Biochemist: The target is UPF0125 protein KDG44_14005 from Pseudomonadota, or possibly one domain of it: MRIQVELAWSPRAGEVQLLTLTLPQGATIADAIAKAVARGVWDSPPELAPAVWGRARDASHPLRDGDRLELLRPLAADPMEARRRRHRGARQAKK

The starting binder is this nanobody: EVQLVESGGGLVQAGGSLRLSCVASGITLSGRNLAWYRQPPGNERDWVATILPRSAYYADSVKGRFTVSRDNAKNTLYLQMNSLEPEDTATYYCWDVKSDIWGQGTLVTVSS

The predicted pose of the binder on its target:
């Protein structure tokens, strides 16, 4: 089974690029990033914090069909984003 | 042409261990993102583990029991499976994310 994931990423502040990735069922954010490299989106994976539907997630996070994966340039030192990372149960969801 | 060949599968009793190998040709595994998936009999293919250049990630069902690693000198990806359970019975596949190439699979059967 394959899933479709929309990648939204910022090459620079104020700009968003969109791409649909086809991944195996149960693929993680790490797999999506690797697929994007293979599709030529980047020469190497960016050092941006991943999010799914606006929530910060670790690279191990499993994706579902129709998910929106975001590698967006956050506003510098966003207090609410930092708070969300600690707030998501156990060990904060974003690194 | 990129080719991945899994080996090391077999029959093992519950509680046992196996190490699977995935040997690559046509690519160099160093620095690549790779994954292990498994397909239980009569079921869909499930994610097991993904290895990045500096990290590894595991499905909850195998965390603490399975370890993924690579040996760049041998161009080989490994999956060390400990404390095997009957639900781990499956054909195990390695996947190269960049080339989108799968191996042929190696069957692991865990008996009670």
């Amino acid at each position: 089974m394959r899933i479709q994931v929309e990648l939204a990423w910022s090459p620079r502040a104020g700009e968003v690029q969109l791409l649909t990735l086809t991944l195996p069922q149960g693929a993680t954010i790490a797999d999506a990033i690797a697929k994007a490299v293979a599709r030529g989106v980047w020469d190497s994976p960016p050092e941006l914090a991943p999010a799914v539907w606006g929530r910060a997630r670790d690279a191990s996070h499993p994706l579902r069909d129709g998910d929106r994966l975001e590698l967006l340039r956050p506003l510098a030192a966003d207090p609410m984003e930092a708070r969300r990372r600690r707030h998501r149960g156990a060990r904060q969801a974003k690194k | 042409e990129v080719q991945l060949v899994e080996s090391g599968g077999g029959l093992v009793q519950a509680g046992g261990s196996l190490r699977l190998s995935c040997v690559a040709s046509g690519i160099t595994l160093s620095g690549r993102n790779l994954a292990w998936y498994r397909q239980p009999p009569g079921n869909e293919r499930d994610w097991v583990a993904t290895i990045l250049p500096r990290s590894a990630y595991y499905a909850d069902s195998v965390k603490g029991r399975f370890t993924v690693s690579r040996d760049n000198a041998k161009n080989t990806l490994y999956l060390q499976m400990n404390s095997l359970e009957p639900e781990d019975t499956a054909t195990y596949y390695c996947w190269d994310v960049k080339s989108d190439i799968w191996g042929q699979g190696t069957l692991v059967t865990v008996s009670s």

How does it sit?

Structural biologist: Both the structures and the binding changes are computed, not measured. Numbering is sequential along each chain, with no antibody scheme. The binder lies against a target helix, its Tyr37 and Thr50 hydrogen-bonding to target Asp31. Further along, binder Asn33 meets Ala34, Val97 meets Ala34 and Lys35, and Lys98 meets Ala38. Binder Trp95 spans target Asp31 and Pro24. Away from the helix, binder Trp47, Tyr57 and Trp102 rest on target Thr28, Ala59 and Pro24 respectively, and binder Asp100 forms a salt bridge with target Arg2.

Biochemist: Does p.Leu52Val/p.Ser55Val, in CDR2, give the binder better affinity?

Structural biologist: Yes, better predicted affinity, so this becomes the parent, the design that receives further mutations. Leu52 has no stable contact, whereas Val52 meets target Ala34, and binder Thr50 gains target Ala30. Neither residue at 55 engages steadily. Compact valine may suit the small alanine, but the two mutations' effects cannot be separated.

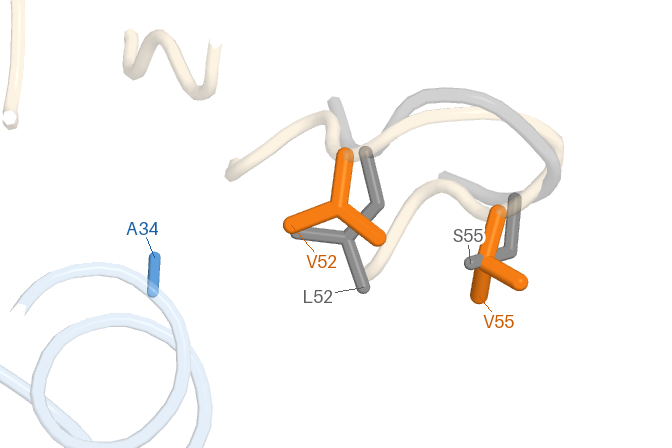
The p.Leu52Val/p.Ser55Val mutations with target Ala34, showing old side chains in gray, new ones in orange and the target in blue. In every panel, a dashed line is a polar contact in that particular model; the text goes by what most predictions agree on, which may be fewer bonds.

Biochemist: Does the p.Tyr57Phe/p.Val97Tyr variant hold on more tightly?

Structural biologist: Seemingly not; its predicted grip loosens greatly. In the parent, CDR2's Tyr57 lies against target Ala30 and Ala59, while CDR3's Val97 touches target Ala34 and Lys35, with a backbone hydrogen bond to the latter. The variant cannot be placed reliably, and either mutation could be responsible.

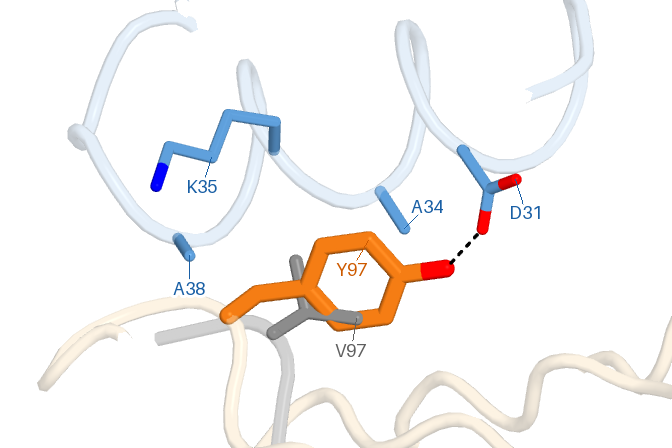
The p.Val97Tyr mutation with target Asp31, Ala34, Lys35 and Ala38.

Biochemist: With p.Tyr57Phe alone, does the binder become less sticky?

Structural biologist: Yes, far less sticky in the prediction, again without a trustworthy placement. Phenylalanine keeps the ring that meets target Ala30 and Ala59, so the missing hydroxyl apparently matters, although no hydrogen-bond partner for it is evident.

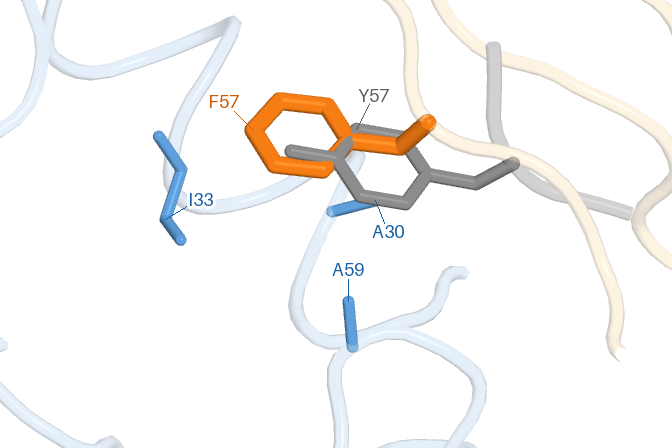
The p.Tyr57Phe mutation with target Ala30, Ile33 and Ala59.

Biochemist: Is binding preserved, improved or reduced following p.Tyr58Met?

Structural biologist: Predicted binding improves, and this is the new parent. Both side chains at this CDR2 position only graze target Ser60, so the contacts do not explain the gain.

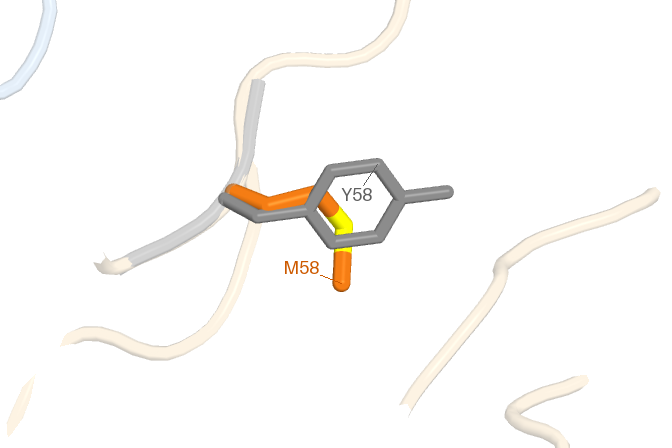
The p.Tyr58Met site on the binder.

Biochemist: Predict the direction in which p.Tyr57Leu shifts affinity.

Structural biologist: Downward; expected affinity drops steeply. No dependable binding arrangement emerges. Leucine is hydrophobic but has neither ring nor hydroxyl, suggesting that greasiness alone is insufficient beside target Ala30 and Ala59.

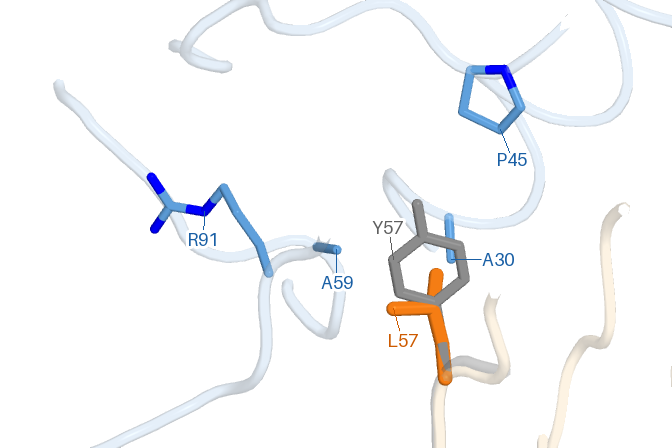
The p.Tyr57Leu mutation with target Ala30, Pro45, Ala59 and Arg91.

Biochemist: Does p.Met58Thr give better affinity than the parent has?

Structural biologist: No, poorer predicted affinity, so Met58 stays. Threonine brushes target Ser60 as methionine and tyrosine do, leaving the preference unexplained.

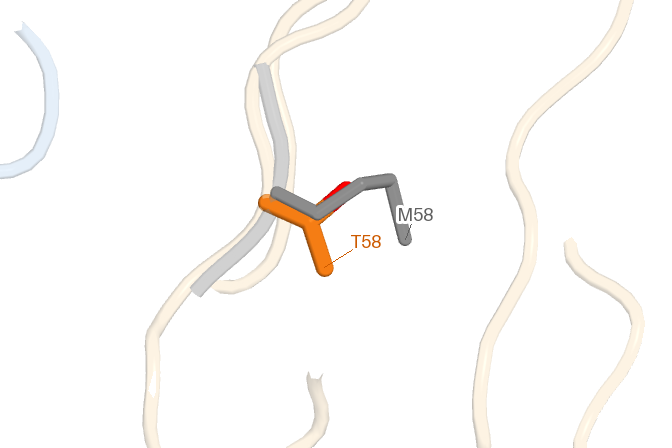
The p.Met58Thr site on the binder.

Biochemist: Does the p.Val55Leu variant hold the target more tightly?

Structural biologist: Seemingly not; its modelled grip loosens. Neither side chain makes lasting contact, but binder Val52 loses target Ala34. The longer leucine may act indirectly by shifting CDR2.

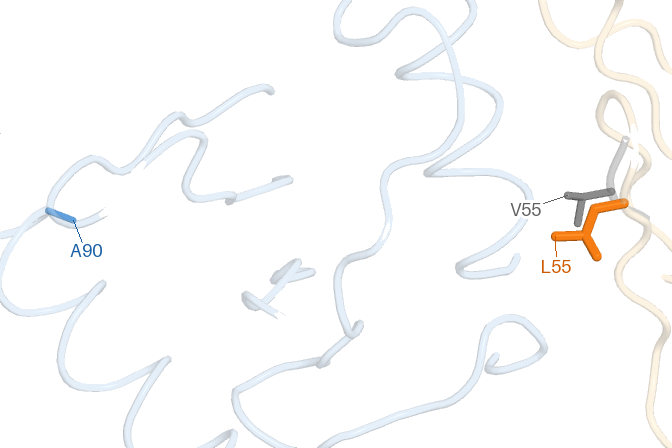
The p.Val55Leu mutation with target Ala90.

Biochemist: With p.Val52Pro, does the binder become less sticky?

Structural biologist: Yes, it is predicted to be much less sticky. Val52 nestles against target Ala34 and Pro45, whereas proline keeps neither contact. Its ring restricts the backbone and may draw the loop away from this nonpolar patch.

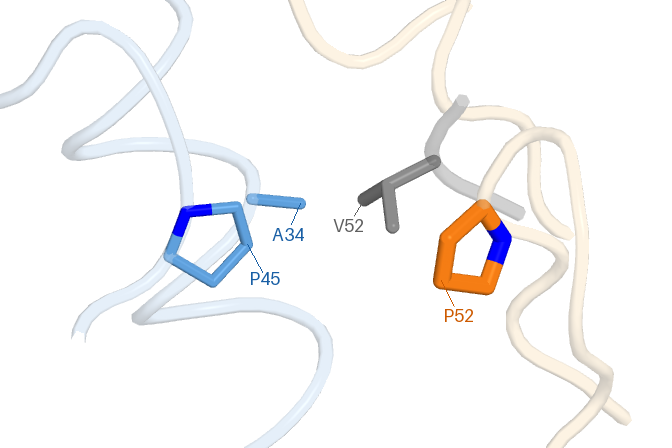
The p.Val52Pro mutation with target Ala34 and Pro45.

Biochemist: Following p.Asn33Pro, in CDR1, is binding preserved, improved or reduced?

Structural biologist: Greatly improved in the prediction, making this the parent. Asn33 touches target Ala34 and hydrogen-bonds to its backbone. Proline gives up that bond but covers Ala34, Val37 and Ala38, a nonpolar helix face that plausibly suits its ring better than an amide. Binder Trp47 also gains a hydrogen bond to target Asp31, and binder Pro53 settles against target Ser44 with a backbone hydrogen bond.

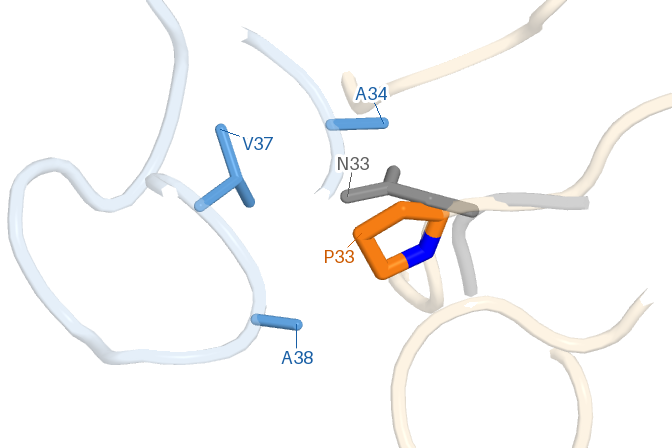
The p.Asn33Pro mutation with target Ala34, Val37 and Ala38.

Biochemist: Which way does p.Trp95Lys, in CDR3, shift affinity?

Structural biologist: Sharply downward, as computed. Tryptophan's broad ring covers target Pro24 and Asp31, while lysine finds no stable partner despite that aspartate's opposite charge. Binder Val52 gains target Val37, but binder Tyr37 loses its packing against Asp31, Trp47 its hydrogen bond there, and Thr50 its contact with target Ala30. The ring probably braces the surrounding interface.

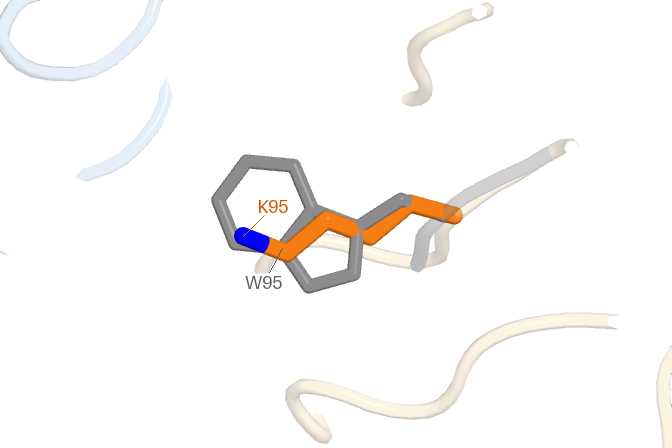
The p.Trp95Lys site on the binder.

Biochemist: Does p.Ala35Gly give better affinity than the parent has?

Structural biologist: No, about equal predicted affinity, and the parent keeps alanine. This CDR1 residue only skims target Asp31, and glycine makes no steady contact, so the methyl group seems to contribute little.

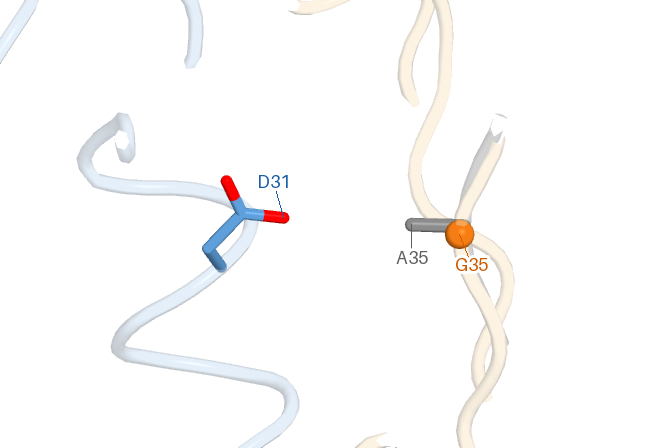
The p.Ala35Gly mutation with target Asp31.

Biochemist: On the Pro33 parent, does p.Tyr57Leu tighten the hold?

Structural biologist: Seemingly not; the predicted hold is far weaker. Tyr57 now spans target Ala30, Ile33 and Ala59. Leucine reaches only Ala30, and binder Thr50 loses its contact with that alanine. The smaller side chain appears unable to fill the site.

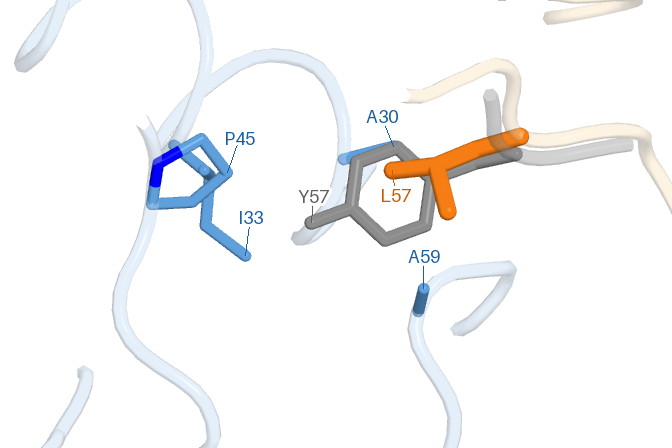
The p.Tyr57Leu mutation with target Ala30, Ile33, Pro45 and Ala59.

Biochemist: Does p.Pro33Gln/p.Pro53Leu make the binder less sticky?

Structural biologist: Yes, less sticky as modelled. Gln33 keeps target Ala34 and Val37 but misses Ala38, and Leu53 touches target Ser44 without the backbone hydrogen bond. Binder Val52 gains target Val37, while binder Trp47 loses its bond to target Asp31. The prolines may help shape their loops, though neither mutation is isolated here.

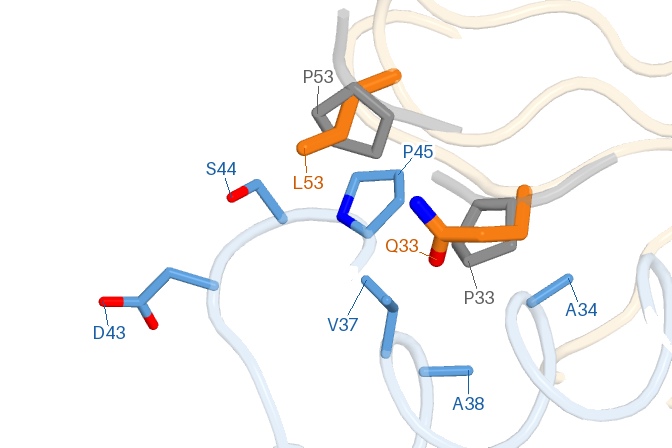
The p.Pro33Gln/p.Pro53Leu mutations with target Ala34, Val37, Ala38, Asp43, Ser44 and Pro45.

Biochemist: Is binding preserved, improved or reduced following p.Val55Leu/p.Tyr57Leu?

Structural biologist: Predicted binding is greatly reduced. Position 55 loses its faint touch on target Pro45, and Leu57 retains target Ala30 and Ala59 but not Ile33. Binder Arg54 gains a hydrogen bond to target Ser44, yet binder Trp47 loses its bond to target Asp31, and Thr50 its packing against target Ala30. Each mutation is also unfavorable alone.

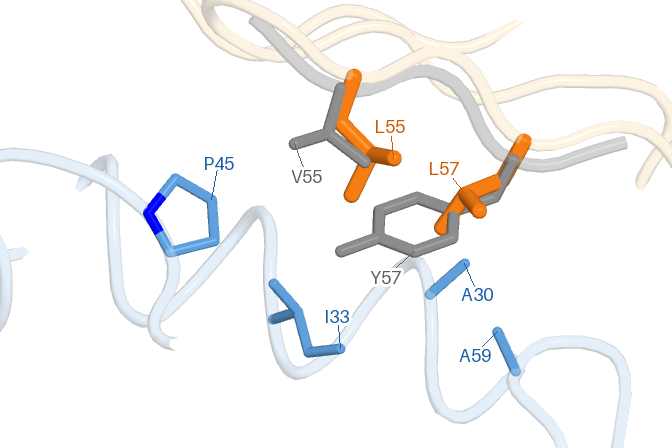
The p.Val55Leu/p.Tyr57Leu mutations with target Ala30, Ile33, Pro45 and Ala59.

Biochemist: Predict how p.Thr50Leu/p.Lys98Ser shifts affinity.

Structural biologist: Downward; expected affinity falls a long way. In CDR2, Leu50 touches target Ala30 and Ala34 but cannot replace threonine's hydrogen bond to Asp31. In CDR3, the short Ser98 hardly reaches target Ala38, where lysine rests. Binder Pro33, Tyr37 and Trp47 also lose packing against target Val37, Asp31 and Ala30 respectively. Depriving the aspartate of a partner may be costly, but either mutation could contribute.

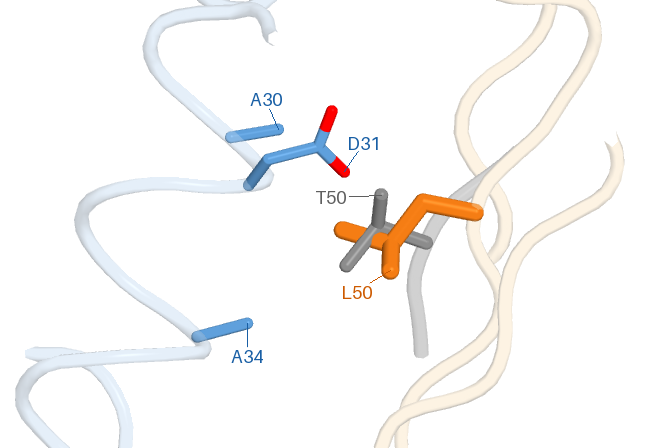
The p.Thr50Leu mutation with target Ala30, Asp31 and Ala34.

Biochemist: Does p.Tyr57Arg give better affinity than the parent has?

Structural biologist: No, far poorer predicted affinity. Arginine reaches target Ala30 and Ala59 but misses Ile33, and binder Pro53 loses both its packing and its hydrogen bond with target Ser44. Taken with phenylalanine and leucine, this suggests the site favors tyrosine's ring and hydroxyl together.

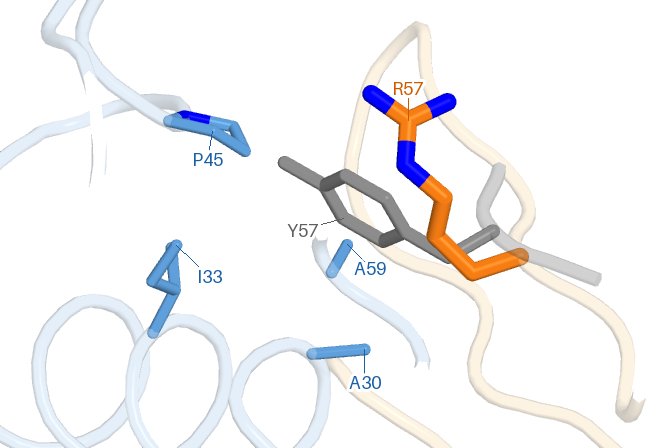
The p.Tyr57Arg mutation with target Ala30, Ile33, Pro45 and Ala59.

Biochemist: Which design comes out best overall?

Structural biologist: The one carrying p.Asn33Pro/p.Leu52Val/p.Ser55Val/p.Tyr58Met, with a confidently modelled interface and far better predicted binding than the start: EVQLVESGGGLVQAGGSLRLSCVASGITLSGRPLAWYRQPPGNERDWVATIVPRVAYMADSVKGRFTVSRDNAKNTLYLQMNSLEPEDTATYYCWDVKSDIWGQGTLVTVSS

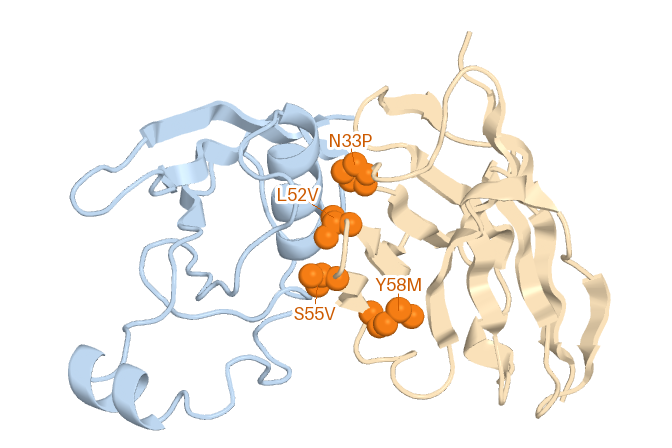
The whole final complex, with the target pale blue, the binder pale orange and side chains that differ from the start as orange spheres.

Biochemist: What does this target want from a binder?

Structural biologist: The predictions favor compact nonpolar side chains against its helix, with binder Pro33 over Ala34, Val37 and Ala38, and binder Val52 between target Ala34 and the loop residue Pro45. They favor hydrogen-bond donors around target Asp31, supplied by binder Tyr37, Trp47 and Thr50. Two binder aromatics appear central: Tyr57 across target Ala30, Ile33 and Ala59, and Trp95 across target Pro24 and Asp31. Binder Pro53, Val97, Lys98, Asp100 and Trp102 add further contacts, though none is varied alone.

With little direct contact, the predictions still prefer methionine to tyrosine or threonine at binder position 58, and valine to leucine at 55, while 35 accepts alanine or glycine. They argue against phenylalanine, leucine or arginine at 57, lysine at 95 and proline at 52, and against the pairs p.Thr50Leu/p.Lys98Ser and p.Pro33Gln/p.Pro53Leu.